# Nanobody design against a Rhodobacterales diadenosine hexaphosphate hydrolase

This site on the Rhodobacterales diadenosine hexaphosphate hydrolase poses a problem of mixed chemistry. A binder must accommodate a loop bearing proline and leucine, strands carrying aromatics and arginines, and a helix where acidic and basic side chains sit together. All structures and binding changes here were computed, and none was checked by measurement.

Target sequence: MTEGLMKTWTDLVQPLLRRPRQLQVAAICYRDAPLGRQVLLITSRGTGRWIVPKGWPIDGLNAVEAALQEAWEEAGVKARVERAEPAGHFDYDKRHDEGYETPVEAHVFKVCIDRLEDSYPEAGERDRQWFTPEEAANRVQEPGLQAILRQM

Starting nanobody: EVQLVESGGGLVEAGGSLRLSCVASGLTFSDYLMAWFRQVPGQEREFVSHIDSSGGRGYYADSVKGRFTISRDNAKNAMYLQMNELKPDDTAVYYCAAESLSSHSVNPDDLLVFWGQGTQVTVSS

Structure prediction before any mutation:
Amino acid sequence: MTEGLMKTWTDLVQPLLRRPRQLQVAAICYRDAPLGRQVLLITSRGTGRWIVPKGWPIDGLNAVEAALQEAWEEAGVKARVERAEPAGHFDYDKRHDEGYETPVEAHVFKVCIDRLEDSYPEAGERDRQWFTPEEAANRVQEPGLQAILRQM
Amino acid sequence: EVQLVESGGGLVEAGGSLRLSCVASGLTFSDYLMAWFRQVPGQEREFVSHIDSSGGRGYYADSVKGRFTISRDNAKNAMYLQMNELKPDDTAVYYCAAESLSSHSVNPDDLLVFWGQGTQVTVSS
Repeated sequence: MTEGLMKTWTDLVQPLLRRPRQLQVAAICYRDAPLGRQVLLITSRGTGRWIVPKGWPIDGLNAVEAALQEAWEEAGVKARVERAEPAGHFDYDKRHDEGYETPVEAHVFKVCIDRLEDSYPEAGERDRQWFTPEEAANRVQEPGLQAILRQM
Repeated sequence: EVQLVESGGGLVEAGGSLRLSCVASGLTFSDYLMAWFRQVPGQEREFVSHIDSSGGRGYYADSVKGRFTISRDNAKNAMYLQMNELKPDDTAVYYCAAESLSSHSVNPDDLLVFWGQGTQVTVSS
């Protein structure tokens, strides 16, 4: 009786009292350069931290398509959906303009790109740069993303 | 014109040490991945180590890990390879290589690698 109430509280009530993790999609865009694999990072707006392209799910697109749409908009990446592979997930706290934070789970896809374009929606709003996988891991802040990058 | 010039090679007894240098000109050094490769005649060029533009952590082939240390000094446009506990199997021509990491991106098919002319390292028994 008491154990079942504790389990019910833990399984049903406690999660309702916490904000659930919101889902995002993210893309690790890579190229296999002559001296080794390189991954693309972009700067976040505002703070200028190194991140990967990411965003909310998009109505009418599956997770991979949404991740590649964000890579296009934020980084100018052109890539084929069929070349993308799941690469895990990472957690972070998203800061909103109102000053509060919500927990996010970002599902990661890795993709070998076809090319970068110089004209794209957020060109001029973000920097983009290639890094080795290990250095990319050193630049990003989220431990889960760091682990994914080190396996690239 | 981009030039990479290696120095510091030579003859050394097994167990000894050498320090290789690579000085670069004609490029914005801090925008480049820098690497060391080596080649024994009749074999393919072998990766030894690389270091990203930040100059922080080096990455090493398993055969040299723990014995070799890569570093760079962006103010001097130079990269170094400290080679300790040298073995006869380390005998090779050592090459410096550079590859752009710039966000003004080159399509993957258009990336260029710049190579130095190499410096001979010979480790005697």

Residues are numbered sequentially along each chain, not by an antibody scheme. Every mutation was in the binder, and each variant was compared with its parent sequence, the best design up to that point.

## The target's helix and loop

For Asp52→Tyr in CDR2, the prediction was that binding deteriorated. Aspartate had hydrogen-bonded to the target's Thr132, close to the like charge of Glu135. Tyrosine bonded instead to the target's Gln129 and Trp130 backbone, but binder Leu101 stopped packing on Trp130 and binder Ser54 lost its bond to Glu135. The ring may have crowded its neighbours.

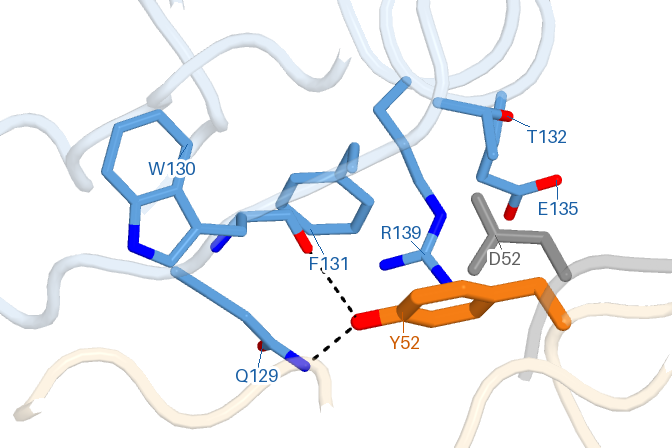
Asp52→Tyr near target Gln129, Trp130, Thr132 and Glu135, with the old side chain gray, the new one orange and target residues blue. These views use one predicted model apiece and draw its polar contacts as dashes; the text counts only contacts that most of the models share.

With Arg57→Thr + Val113→Ala, the binder was predicted to bind about as well as before. Threonine removed a CDR2 charge near the target's Arg150, while alanine in CDR3 kept contact with target Leu35 but not Pro34. Relief of repulsion may have offset lost packing, though neither effect was isolated.

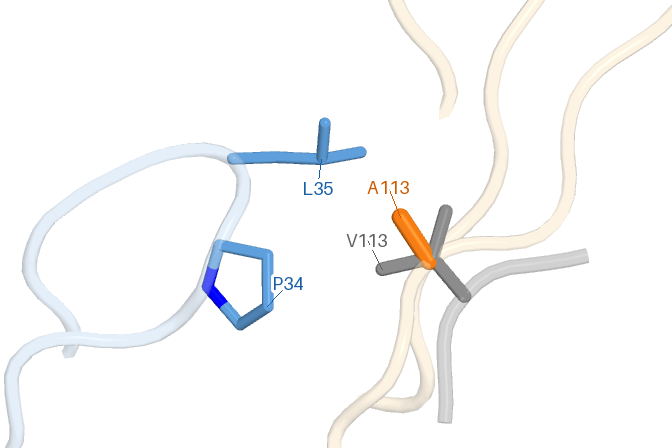
Val113→Ala beside target Pro34 and Leu35.

Swapped into the parent sequence, Glu99→Trp + Ser103→Leu severely impaired predicted binding. In CDR3, Glu99 had packed along the target's Ala33–Leu35 and hydrogen-bonded to Gln38 and the Leu35 backbone, whereas Ser103 had no steady partner. No reliable pose emerged. Replacing the well-connected glutamate with a bulky ring is the likelier, but unproven, cause.

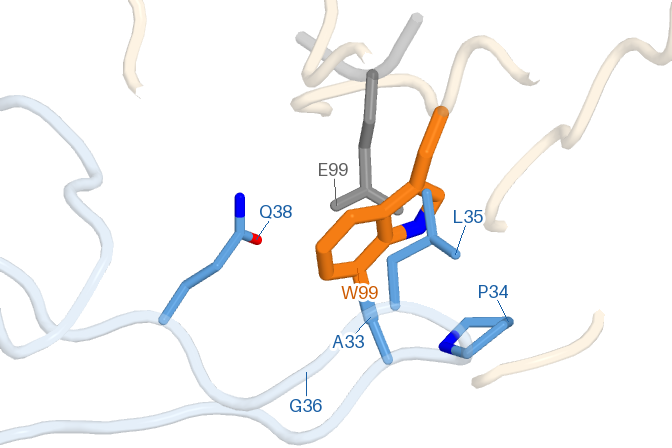
Glu99→Trp near target Ala33, Pro34, Leu35 and Gln38.

The Tyr59→Asp variant was much like its parent in predicted binding. This CDR2 position largely gave up its packing on target Glu134, while binder Ser53, Ser54 and His104 gained hydrogen bonds to target Gln129, Arg139 and Asp118, respectively, perhaps in compensation.

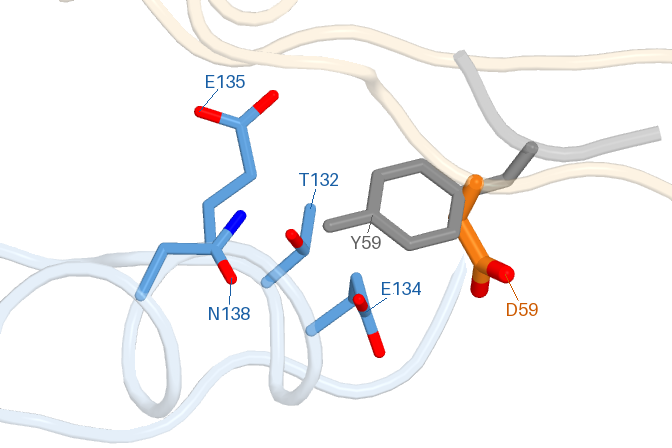
Tyr59→Asp near target Glu134, Glu135 and Asn138.

Once Arg57→Asn + Ser105→Gly was introduced, the binder was predicted to bind more tightly, and this variant became the parent sequence. Asparagine removed the like charge near target Arg150, although both new residues only grazed the target. In CDR3, the Ser100 backbone gained a hydrogen bond to target Arg31, and Ser103 gained one to Arg128. Less repulsion and a more flexible loop are both plausible reasons, and the credit belongs to the pair.

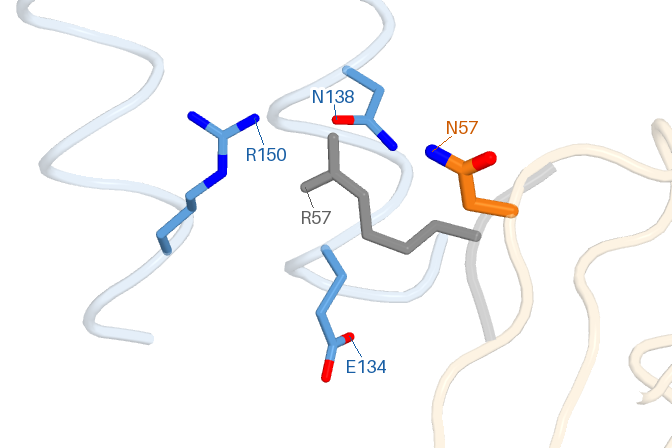
Arg57→Asn near target Glu134, Asn138 and Arg150.

## CDR3 along the target's strands

In the presence of Ser103→Thr, predicted binding appeared unaffected. Serine had bonded to both the side chain and backbone of target Arg128. Threonine, also a small hydroxyl residue, remained bonded to that arginine and added packing on target Leu116, Gln129 and Trp130 without evident benefit.

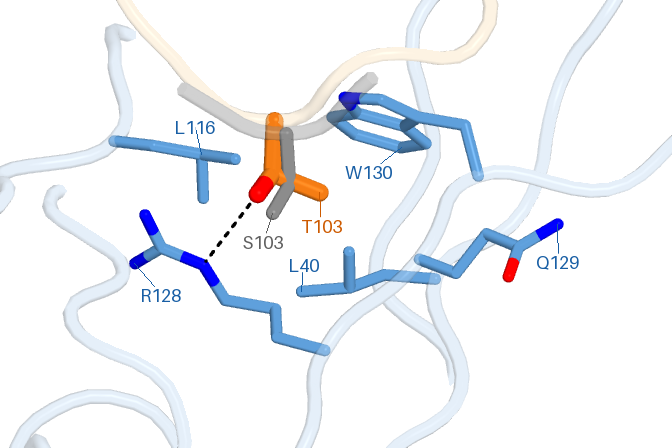
Ser103→Thr among target Leu116, Arg128, Gln129 and Trp130.

The takeaway for Leu101→Asp was a steep fall in predicted binding. Leucine had packed on the target's Gln38 and Trp130 and paired backbone to backbone with Trp130. The variant could not be placed with confidence, probably because a short, charged side chain is a poor partner for an aromatic surface.

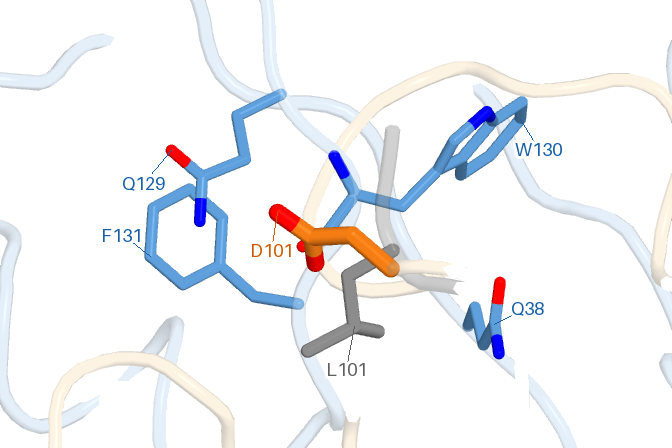
Leu101→Asp, laid onto the earlier design's pose, near target Gln38 and Trp130.

As for Ser100→Lys, the binder ended up far weaker in the prediction. Serine's backbone had bonded to target Arg31, which lysine hardly reached. Binder Glu99, Leu101 and Ser103 also lost their bonds to the target's backbone, suggesting that the long, positive side chain disturbed this whole stretch of CDR3.

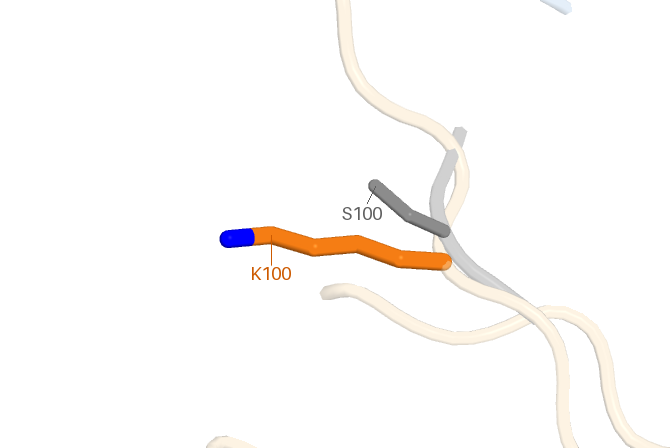
Ser100→Lys, with no target residue close enough to be drawn.

Placed in the parent sequence, Leu101→His sharply reduced modelled binding. Histidine kept leucine's packing on target Gln38 and Trp130, reached Phe131 and bonded to the Trp130 backbone. However, binder Ser100 and Ser103 lost bonds to target Arg31 and Arg128, so the polar ring may have fitted only at its neighbours' expense.

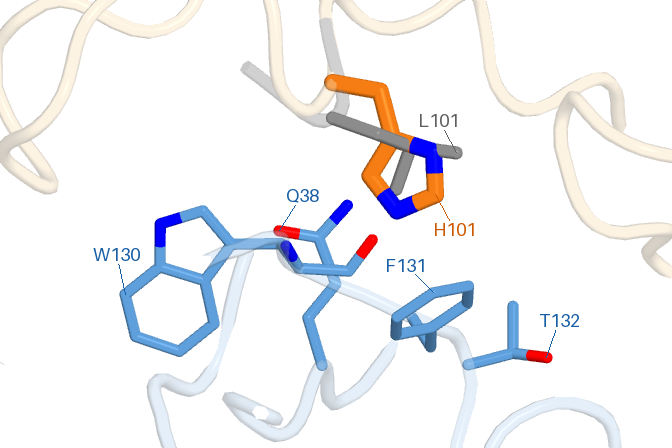
Leu101→His among target Gln38, Trp130 and Phe131.

The Glu99→Gln + His104→Ser variant was a weaker predicted binder than its parent. Glutamine kept the bond to the target's Leu35 backbone but lost glutamate's contacts with Gln38 and Pro34. Serine lacked histidine's bond to target Asp118, although the binder's Gly105 backbone picked one up. Either mutation could have been responsible.

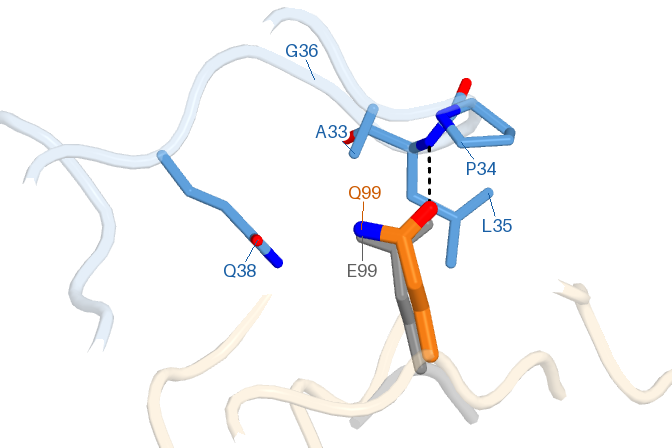
Glu99→Gln near target Pro34, Leu35 and Gln38.

Once His104→Thr was introduced, the binder was expected to bind as before. Threonine only brushed target Asp118, so histidine's hydrogen bond there seemed dispensable. By inference, Glu99→Gln was the likelier source of the previous variant's decline.

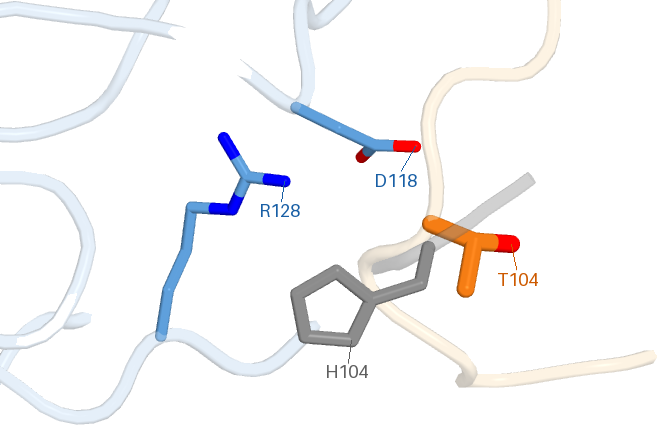
His104→Thr near target Asp118 and Arg128.

## CDR2 and CDR3 across the helix and strands

In the presence of Ser54→Gly, modelled binding appeared unchanged. The CDR2 serine's hydrogen bonds to target Glu135 and Arg139 disappeared, but such bonds may be worth little where water can replace them.

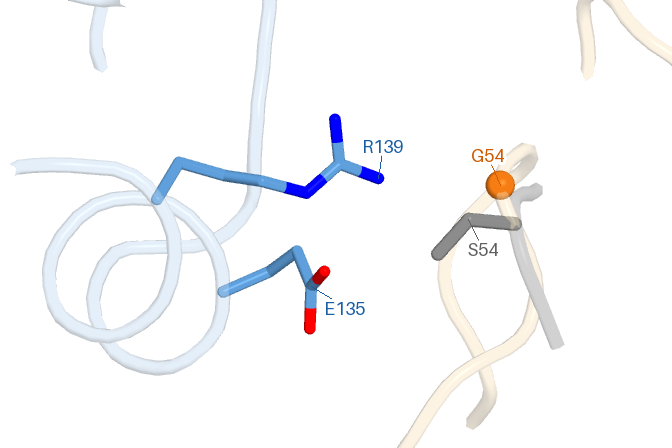
Ser54→Gly near target Glu135 and Arg139.

The upshot of Ser103→Tyr was a decline in predicted binding. Serine's bonds to target Arg128 gave way to bonds from the tyrosine's backbone to target Arg31 and Trp130. Given that threonine was tolerated, the ring was probably too large to preserve the arrangement at Arg128.

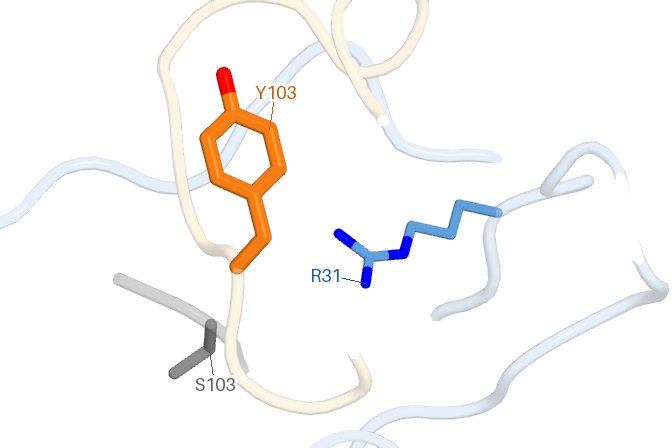
Ser103→Tyr near target Arg31, with the old binder laid onto the new pose.

With Asp52→Glu + Gly105→Ser, the binder came out far worse in predicted binding. Where aspartate had simply packed on target Glu135, glutamate also bonded to Thr132, and the restored serine's backbone bonded to target Arg31. Meanwhile, binder Leu101 lost both its packing and its backbone pairing with target Trp130. Either mutation may have shifted CDR3.

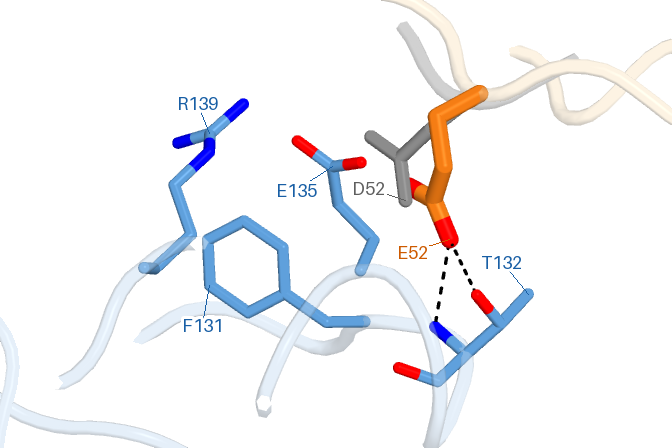
Asp52→Glu near target Thr132, Glu135 and Arg139.

Swapped into the parent sequence, Tyr59→Phe + Leu101→Arg greatly impaired computed binding. Phenylalanine lost tyrosine's packing on target Glu134. Arginine contacted target Gln38 and Phe131 but abandoned Trp130. Earlier single mutations point to position 101 as the likelier cause, since only position 59 had tolerated a change.

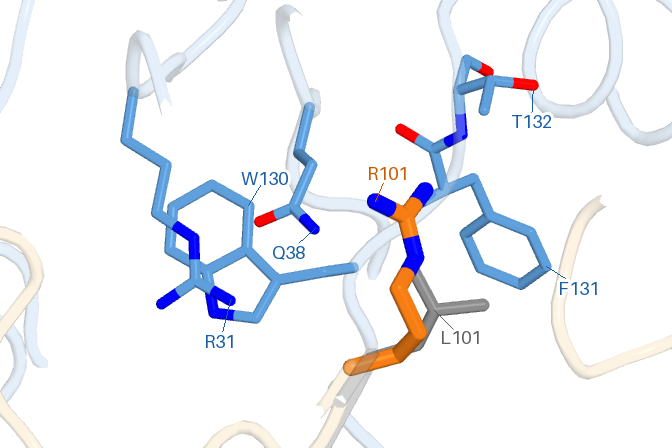
Leu101→Arg among target Gln38, Trp130 and Phe131.

## CDR3 against the target's loop

The Val113→Ala variant was a stronger predicted binder than its parent and replaced it. Alanine again kept target Leu35 and released Pro34. In CDR2, Asp52 gained a salt bridge with target Arg139, and Tyr59 packed on and bonded to Glu135. The smaller side chain may have let the binder settle toward the helix. The same mutation had brought no gain alongside Arg57→Thr in the starting sequence, so its value seemed to depend on context.

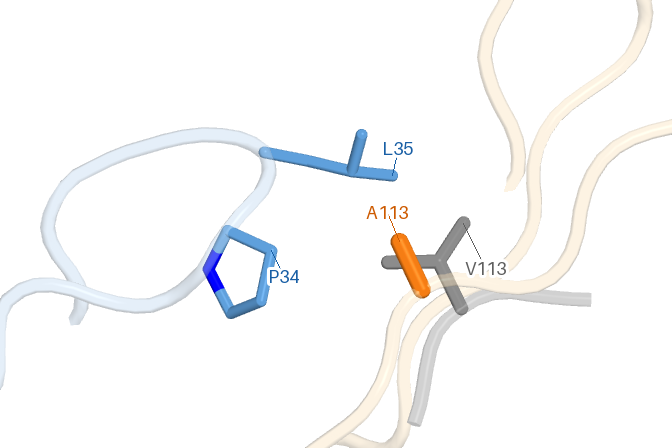
Val113→Ala against target Pro34 and Leu35.

Once Leu112→Tyr was introduced, the binder was predicted to bind far more loosely. Leucine had only skimmed target Pro34, yet the variant had no dependable pose. The contacts do not explain so large an effect.

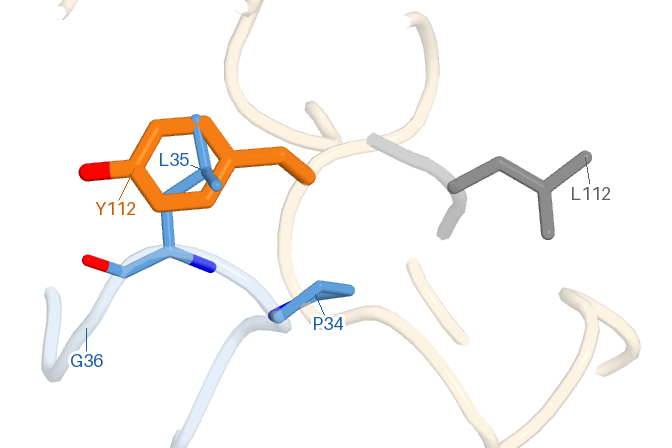
Leu112→Tyr, laid onto the earlier design's pose, near target Pro34, Leu35 and Gly36.

## What the target wants

The best design overall carried Arg57→Asn + Ser105→Gly + Val113→Ala. It was predicted to bind far better than the starting nanobody, with a confidently modelled interface.

Final sequence: EVQLVESGGGLVEAGGSLRLSCVASGLTFSDYLMAWFRQVPGQEREFVSHIDSSGGNGYYADSVKGRFTISRDNAKNAMYLQMNELKPDDTAVYYCAAESLSSHGVNPDDLLAFWGQGTQVTVSS

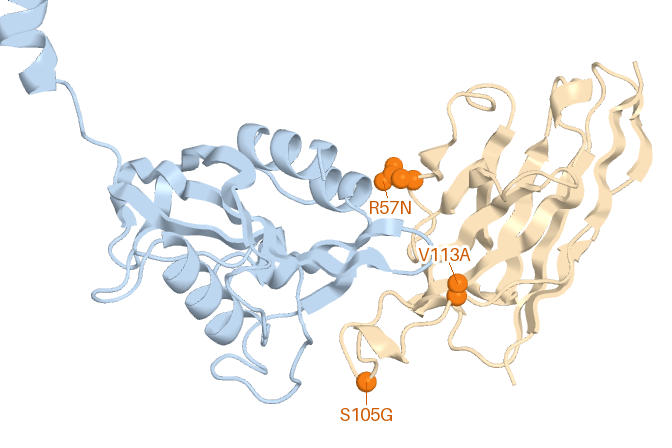
The whole final complex, with the target pale blue, the binder pale orange and side chains that differ from the start as orange spheres.

The predictions favor keeping the core of CDR3: glutamate at 99 for target Gln38 and the Leu35 backbone, a small serine at 100 near target Arg31, leucine at 101 against target Trp130, and serine or threonine at 103 for target Arg128. Around the target's Pro34–Leu35 loop, they favor nonpolar packing from binder Phe37, Leu111, Trp115 and a small Ala113, with Leu112 retained. Toward the helix, they favor a short acidic Asp52 for target Arg139 and a neutral Asn57, the latter together with Gly105 in CDR3.

Binder positions 54, 59 and 104 tolerated substitution, although Tyr59 made more contacts in the final design. The predictions argue against polar or charged side chains at 101, lysine at 100, and tyrosine at 52, 103 or 112. New local hydrogen bonds did not rescue variants that disturbed CDR3's hold on the target's strands.